# Mutations at the interface of a minibinder and a flavodoxin domain protein

## The starting design

The target was a flavodoxin domain-containing protein from Lactococcus lactis, and the binder was a helical miniprotein of 65 residues. All structures and outcomes described here were computed, and none was measured.

Target sequence: MRTLIAYAGKTGNTAKCARKLAIHLNQVTLVDLNAEVVNPKDFDAVIVASPVYSHKFERSVGSFLKKYQEILQTKPFAAFVTMVEYDSFTKVIKKEIAEPLRKKAVAIANFGGEVNNSTPFN

Starting binder: MSEELEESYREVMSWADDPKDQMKLIAARANYQSALNDPSASEEDRRELKRRFEEALEAVRRKRQ

Predicted complex (target, then binder):
């Protein structure tokens, strides 16, 4: 099963999380949405990863979700965020991921604002 | 998070081969750990997220049996 991990940022916390997600999965293509264009149609499953600033996903991730919402609803889909503000997680997800896609998502999670030795995926 | 729960997670992840199950387990663990790490998370949130993580582990274990 070919999995796309579409994320924002080259060297930030989210890129680290995306790379660690890729270790757990087989047949992964990692794409930095600020560097490359990708069509999720070519993949069997899709993961997005984004930082959250001012209650919004990074612009390229938000645009990707909007552009491909209907395709993403036909596939296993997960969203992972790296956000500091714990109590805003649910609100941000409801705002930034359209309800049909959000309700079909296999998983939605917050890795927190900073990756260190005590992070959940180590 | 307790050592028992972390060991259970590592054990299940070592043999789980369905990407959907892997994504669910990674997410459930992350959400619980985030609640443990943040002082603003309520005890009710922590209990519910722990329950969801334990339930996710058990659901994947049933597939092996």
């Amino acid at each position: 099963m070919r999995t796309l991990i579409a994320y924002a940022g080259k060297t930030g916390n989210t890129a680290k999380c995306a790379r660690k997600l890729a270790i757990h999965l087989n047949q992964v293509t990692l794409v930095d949405l600020n560097a490359e264009v990708v069509n999720p149609k070519d993949f069997d499953a899709v993961i997005v990863a984004s930082p959250v600033y001012s209650h919004k996903f990074e612009r390229s991730v938000g645009s990707f979700l909007k552009k491909y919402q209907e395709i993403l609803q036909t596939k296993p889909f997960a969203a992972f965020v790296t956000m500091v503000e714990y109590d805003s997680f649910t609100k941000v997800i409801k705002k930034e991921i359209a309800e049909p896609l959000r309700k079909k998502a296999v998983a939605i999670a917050n890795f927190g604002g900073e990756v260190n030795n005590s992070t959940p995926f180590n | 998070m307790s050592e028992e729960l972390e060991e259970s997670y590592r054990e299940v992840m070592s043999w789980a081969d369905d990407p959907k199950d892997q994504m669910k387990l990674i997410a459930a663990r992350a959400n619980y750990q985030s609640a443990l790490n943040d002082p603003s998370a309520s005890e009710e949130d922590r209990r519910e997220l722990k329950r969801r993580f334990e339930e996710a582990l058990e659901a994947v274990r049933r597939k092996r049996q």

The binder's second helix lay across a largely hydrophobic surface of the target. Binder Met23 touched target Ile47, binder Ile26 rested against target Leu21, His24, Phe80 and Phe111, and binder Asn31 hydrogen-bonded to the target backbone at Ile108 and Asn110. Helix 1 reached target His24, while the loop after helix 2 met target Tyr86. Each variant carried mutations in the binder and was compared with the template, the best design up to that point.

## The loop and its neighboring helices

The first variant changed aspartate 38 to serine, at a loop position that lay against target Tyr86. It was predicted to bind better and became the template. Serine kept the contact, so the benefit may have come from a smaller side chain or from removing a negative charge near target Asp87.

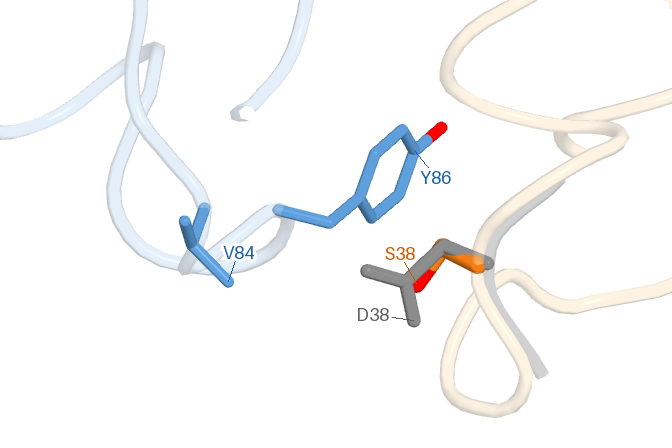
Aspartate 38 to serine beside target Val84 and Tyr86, with the old side chain gray, the new one orange and target residues blue. The close-ups each come from a single predicted structure, whose polar contacts are dashed; the description keeps to bonds found in a majority of the models.

Alanine 30 to valine was paired with serine 40 to glutamate. The alanine touched target Phe111, and the serine hydrogen-bonded to target Asp87. The prediction was essentially unchanged, and the template stayed. Valine added contacts with target Ala109 and Phe121, and glutamate bonded to the backbone of target Tyr86 but sat near the like charge of Asp87. Gains and costs may have canceled.

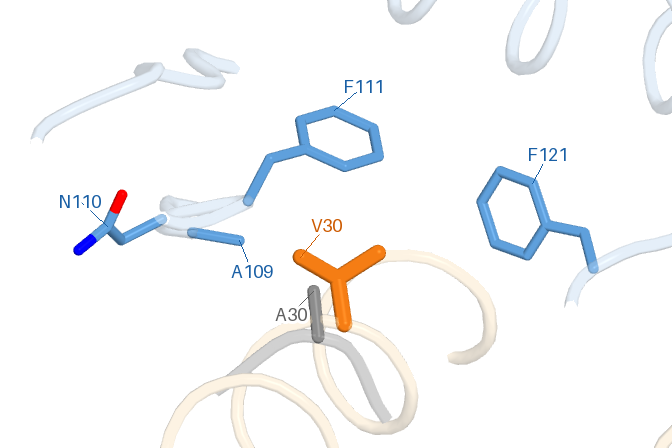
Alanine 30 to valine, with target Ala109, Asn110, Phe111 and Phe121.

In helix 1, arginine 10 to asparagine replaced a residue that only grazed target Pro120. The calculation showed no real difference, and the mutation was not kept. Asparagine made no lasting contact, suggesting that this position contributed little.

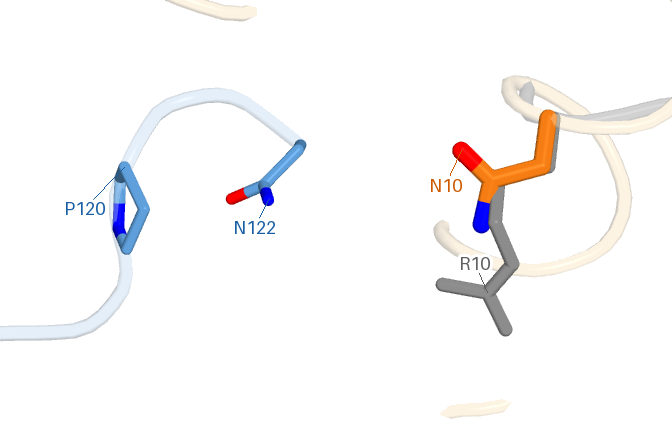
Arginine 10 to asparagine near target Pro120 and Asn122.

Tyrosine 9 to phenylalanine was combined with isoleucine 26 to leucine. The tyrosine brushed target His24 and Pro120, while the isoleucine touched target Leu21, His24, Phe80 and Phe111. This variant came out ahead in the prediction, and both mutations were carried forward. Phenylalanine settled against His24, leucine exchanged Phe111 for target Leu25, and binder Met23 gained target Pro76 and Val106. Better nonpolar packing probably outweighed the loss of binder Ser40's hydrogen bond, though neither mutation could be credited alone.

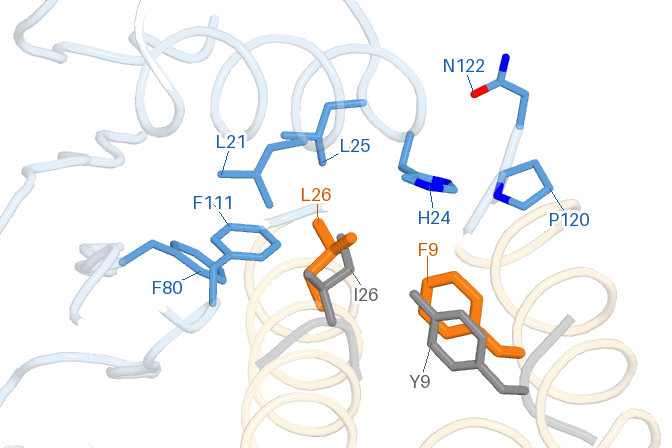
Isoleucine 26 to leucine and tyrosine 9 to phenylalanine, with target residues including Leu21, His24, Leu25 and Phe80.

## The middle of helix 2

The next variant changed lysine 24 to leucine, alanine 30 to aspartate and asparagine 31 to aspartate. These residues had contacted target Val106, Phe111 and the Ile108 to Asn110 stretch, respectively. It was predicted to bind far worse and was dropped. No reliable binding arrangement emerged. Plausibly, the carboxylates were costly to bury, and aspartate could not replace asparagine as a hydrogen-bond donor to the target backbone.

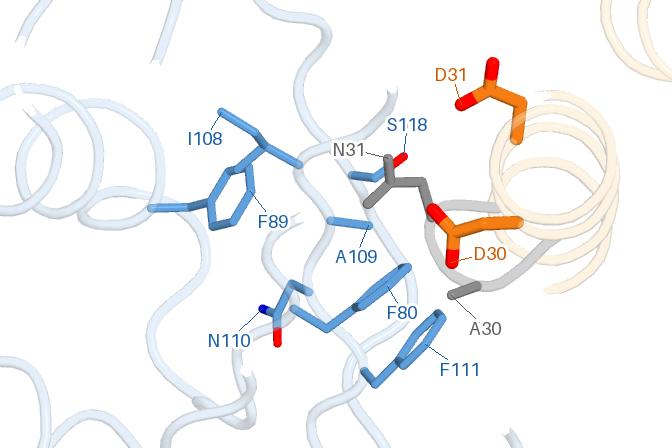
Alanine 30 to aspartate and asparagine 31 to aspartate, with target residues including Ile108, Ala109, Asn110 and Phe111.

Leucine 26 to tyrosine and alanine 27 to leucine altered two residues that touched target Phe80, with the original leucine also reaching target Leu21, His24 and Leu25. The calculation disfavored the pair. Tyrosine hydrogen-bonded to His24 and the new leucine met Leu21 and target Ala107, but neither touched Phe80. Binder Phe9 and Met13 also lost His24, as though the added bulk had pushed helix 1 away.

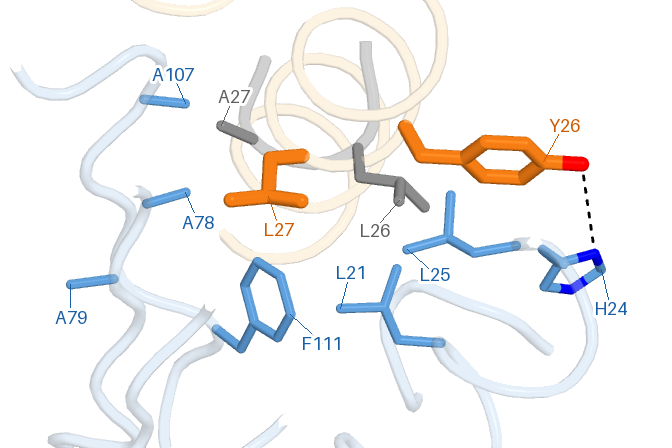
Leucine 26 to tyrosine and alanine 27 to leucine, with target residues including Leu21, His24, Leu25 and Ala107.

Glutamine 22 to leucine, methionine 23 to tyrosine and alanine 41 to leucine were made together. The glutamine touched target Leu25, the methionine target Ile47, Pro76, Ala78 and Val106, and the alanine target Tyr86. The set was predicted to weaken binding greatly. Leu41 retained Tyr86, and Tyr23 bonded to the backbone of target Ala79, but Leu22 made only glancing contact and binder Leu26 lost target Leu21 and Leu25. A rigid ring may have fitted less well than flexible methionine.

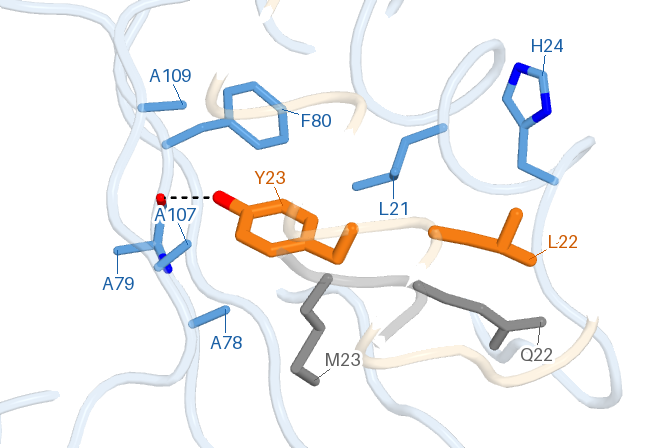
Methionine 23 to tyrosine and glutamine 22 to leucine, with target residues including Leu21, His24, Ala78 and Ala79.

## The start of helix 2

Glutamine 22 to lysine tested the contact with target Leu25 on its own. Predicted binding stayed about level, leaving the template in place. Lysine kept Leu25 and added a hydrogen bond to the backbone of target His24, perhaps too exposed to water to matter much.

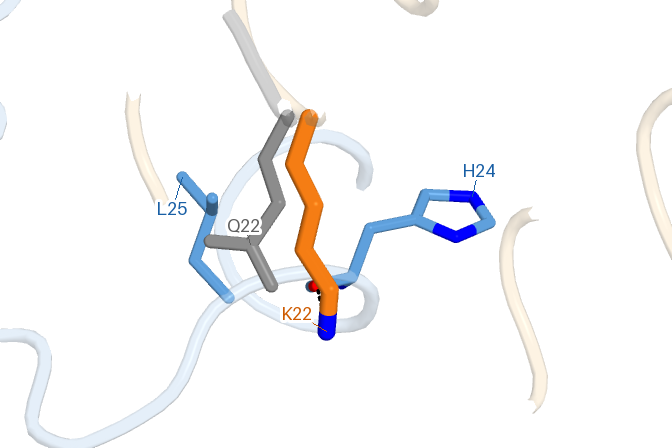
Glutamine 22 to lysine beside target His24 and Leu25.

Lysine 20 to arginine replaced a side chain lying on target Pro76 and Val106. The calculation favored neither form, so lysine remained. Arginine made the same contacts, as might be expected of another long, positively charged residue.

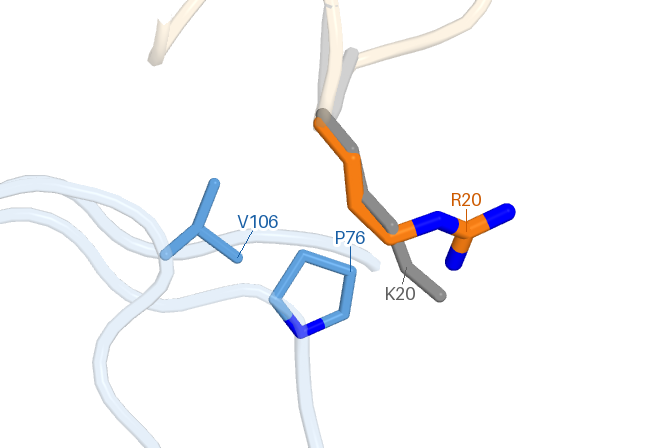
Lysine 20 to arginine beside target Pro76 and Val106.

Proline 19 to isoleucine changed the residue touching target Met1. This variant came out far behind in the prediction. The binder adopted a different orientation, with isoleucine against target Leu25 and Val106. Proline often suits the first turn of a helix, and its compact ring may have helped seat this end of the binder.

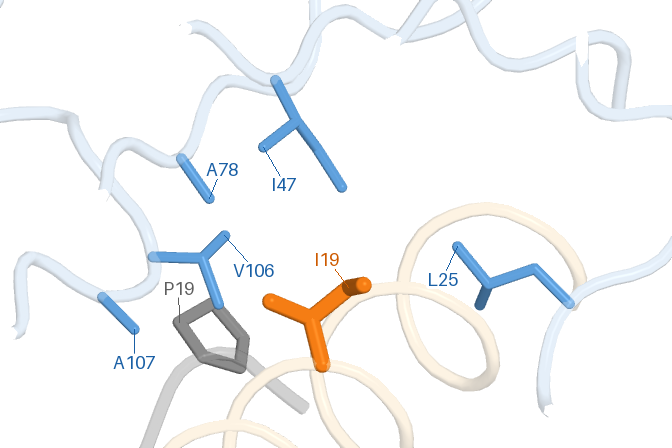
Proline 19 to isoleucine, with the old binder laid onto the new pose near target Leu25, Ile47, Ala78, Val106 and Ala107.

## Helices 2 and 3 around target Tyr86

Lysine 20 to glutamate, serine 34 to asparagine and aspartate 45 to glutamate formed the next variant. The lysine lay on target Pro76 and Val106, the serine skimmed target Tyr86 and Asn110 to Gly112, and the aspartate hardly reached Tyr86. The calculation favored this combination, which became the template. Glu20 kept the same partners. Asn34 pressed against Tyr86, Asn110 and Phe111 and bonded to the Asn110 backbone, while Glu45 hydrogen-bonded to Tyr86. The longer side chains at 34 and 45 probably closed gaps, although no mutation was tested separately.

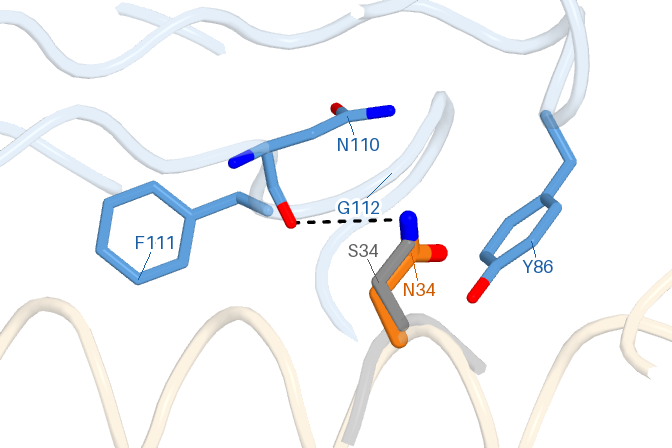
Serine 34 to asparagine, with target Tyr86, Asn110, Phe111 and Gly112.

Alanine 30 to leucine and serine 38 to asparagine changed residues resting on target Phe111 and Tyr86, respectively. The pair was expected to hurt considerably. Leucine added target Phe80, Ala109 and Phe121, but binder Ala27 lost Phe80, binder Asn31 lost its bond to target Ile108, and Asn38 scarcely met Tyr86. Leucine may have propped the helix away from the surface where the smaller valine had been tolerated.

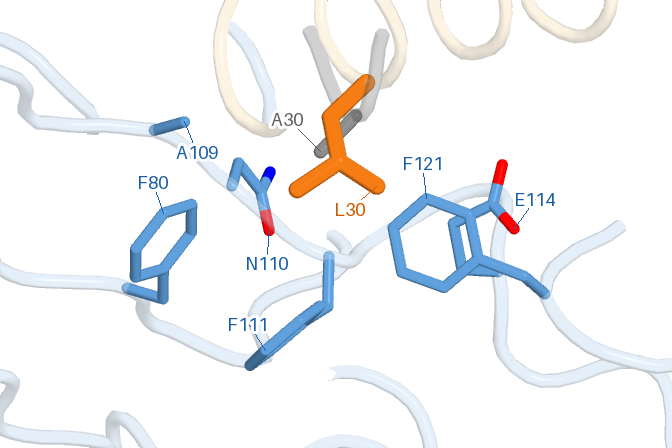
Alanine 30 to leucine, with target residues including Phe80, Ala109, Phe111 and Phe121.

Glutamate 20 to tyrosine was joined with glutamate 45 to methionine. The former glutamate touched target Pro76 and Val106, and the latter bonded to target Tyr86. The variant was predicted to bind much worse. Tyr20 preserved its contacts, but Met45 had no stable partner, and binder Asn34 and Ser40 lost their packing against Tyr86. Removing the hydrogen bond may have loosened this region, though Tyr20 could also have contributed.

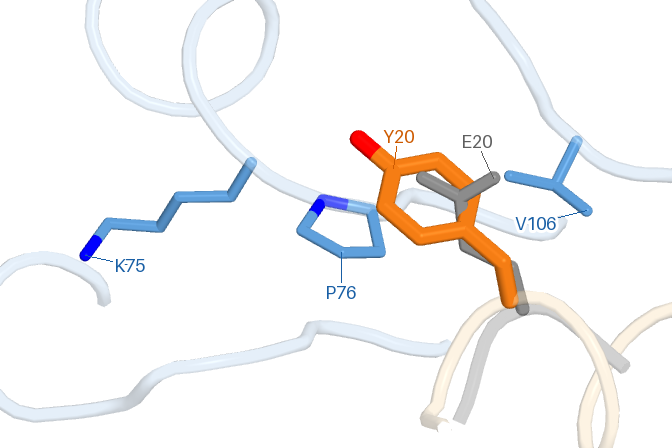
Glutamate 20 to tyrosine beside target Lys75, Pro76 and Val106.

Leucine 49 to threonine altered a helix 3 residue at the fringe of target Tyr86. Predicted binding hardly moved, and leucine was retained. Threonine was equally peripheral, and the loss of binder Ser40's contact with Tyr86 apparently cost little.

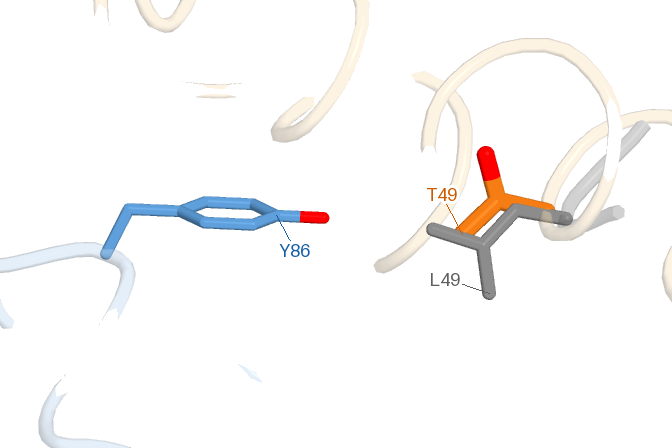
Leucine 49 to threonine near target Tyr86.

## The contact faces of helices 1 and 2

Alanine 27 to valine and alanine 30 to glutamate enlarged the residues facing target Phe80 and Phe111. The calculation strongly disfavored them. Valine met target Ala107 and Phe111, and glutamate formed a salt bridge with target Lys20. However, the binder shifted, and its Met23, Leu26 and Asn31 lost their links to target Ile47, Phe80 and Ile108, respectively. The salt bridge apparently could not offset a poorer fit.

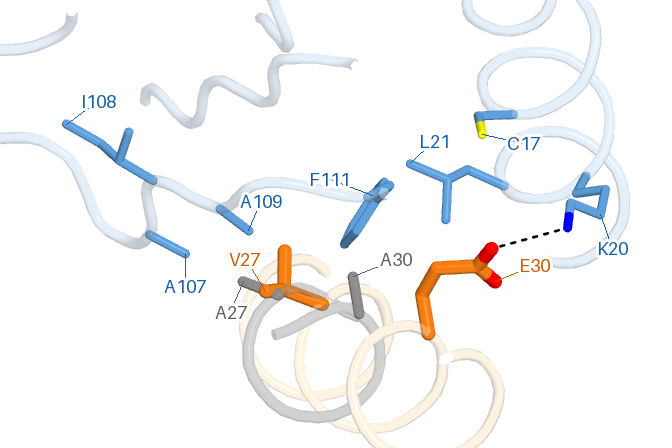
Alanine 30 to glutamate and alanine 27 to valine, with target residues including Lys20, Ala107 and Phe111.

Another variant combined phenylalanine 9 to leucine, arginine 10 to glycine and glutamate 20 to tyrosine. The phenylalanine lay on target His24, the arginine had no regular partner, and the glutamate touched target Pro76 and Val106. It fell far behind in the prediction. Leu9 lost His24, and binder Asn34 lost its backbone bond to target Asn110. Glycine may have destabilized helix 1, while Tyr20, with unchanged contacts, again could not be judged separately.

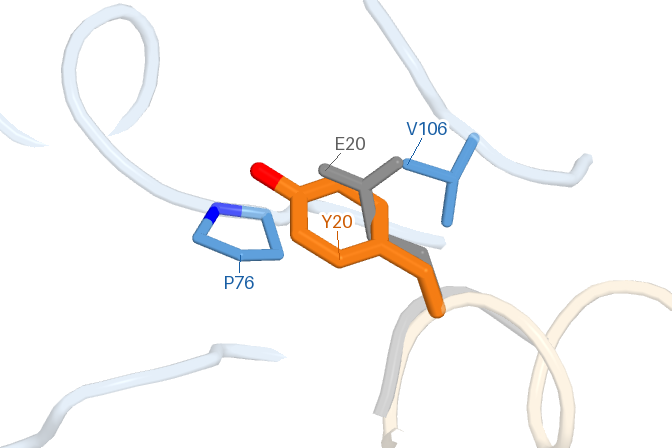
Glutamate 20 to tyrosine, with target Pro76 and Val106.

Methionine 13 to isoleucine changed the other helix 1 residue on target His24. The prediction was close to a tie, and methionine stayed. Isoleucine maintained the contact, suggesting that either nonpolar side chain could serve.

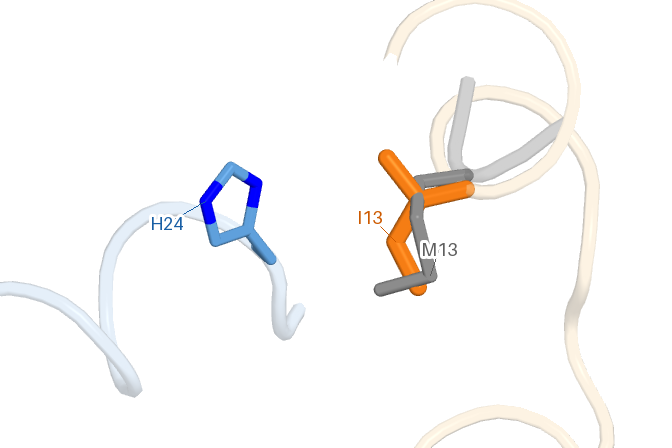
Methionine 13 to isoleucine beside target His24.

Leucine 26 to tyrosine was also tried with alanine 35 to phenylalanine and serine 40 to histidine. The leucine sat among target Leu21, His24, Leu25 and Phe80, and the other two touched target Tyr86. These mutations were predicted to weaken binding sharply. Tyrosine traded Leu25 for target Phe111, neither Phe35 nor His40 held a target contact, and binder Asn31 and Asn34 lost bonds to the target backbone at Ile108 and Asn110, respectively. The rings were probably too bulky for the helix and loop to stay seated.

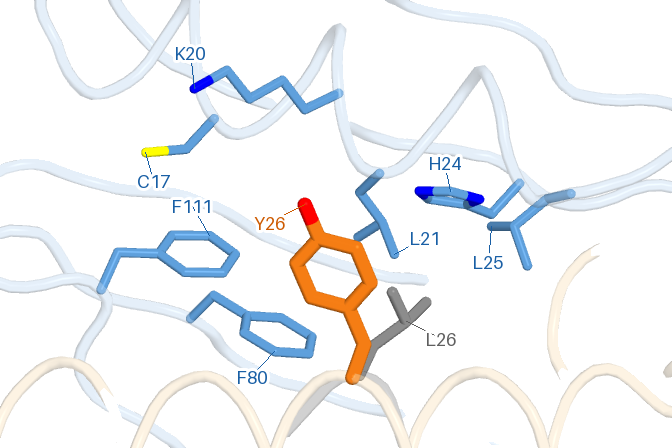
Leucine 26 to tyrosine, with target residues including Leu21, His24, Leu25, Phe80 and Phe111.

## The final design

The best design carried Phe9, Glu20, Leu26, Asn34, Ser38 and Glu45 in place of the starting residues. It was predicted to bind far better than the starting design, and its interface was modelled with confidence.

Final binder: MSEELEESFREVMSWADDPEDQMKLLAARANYQNALNSPSASEEERRELKRRFEEALEAVRRKRQ

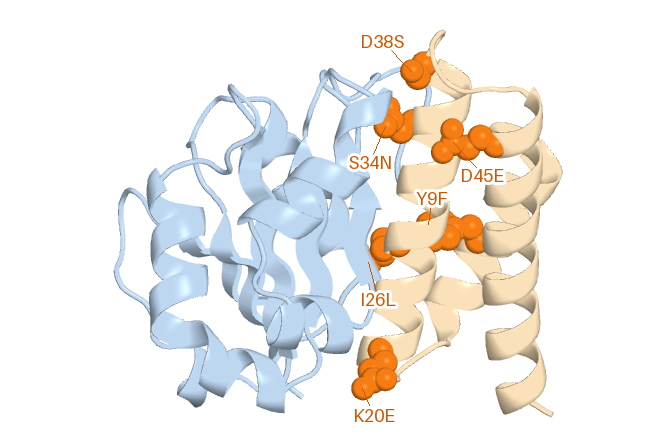
The final complex, with the target pale blue, the binder pale orange and the side chains that differ from the start as orange spheres.

## What the target asks of a binder

The predictions favored a helix lying close against the target's hydrophobic surface. Flexible binder Met23 covered target Ile47, Pro76, Ala78 and Val106, and aliphatic Leu26 fitted among target Leu21, His24, Leu25 and Phe80. Small residues at binder positions 27 and 30 suited target Phe80 and Phe111, with valine tolerated at 30. Binder Pro19 began the contact face, and Phe9 and a nonpolar residue at 13 covered target His24.

The favored polar contacts came from neutral amides at binder positions 31 and 34, bonded to the target backbone at Ile108 and Asn110. Target Tyr86 was best served by small residues at binder positions 35, 38, 40 and 41, together with a hydrogen bond from Glu45. Binder positions 10, 22 and 49 each accepted a substitution with little effect.

The calculation argued against replacing Pro19 with isoleucine. It also disfavored variants with aromatic rings at binder positions 20, 23, 26, 35 or 40, larger residues at 27, leucine at 30, or acids at 30 or 31, although these were tested only in combinations. New contacts, even a salt bridge, did not improve predicted binding when they came at the cost of the central packing and backbone hydrogen bonds.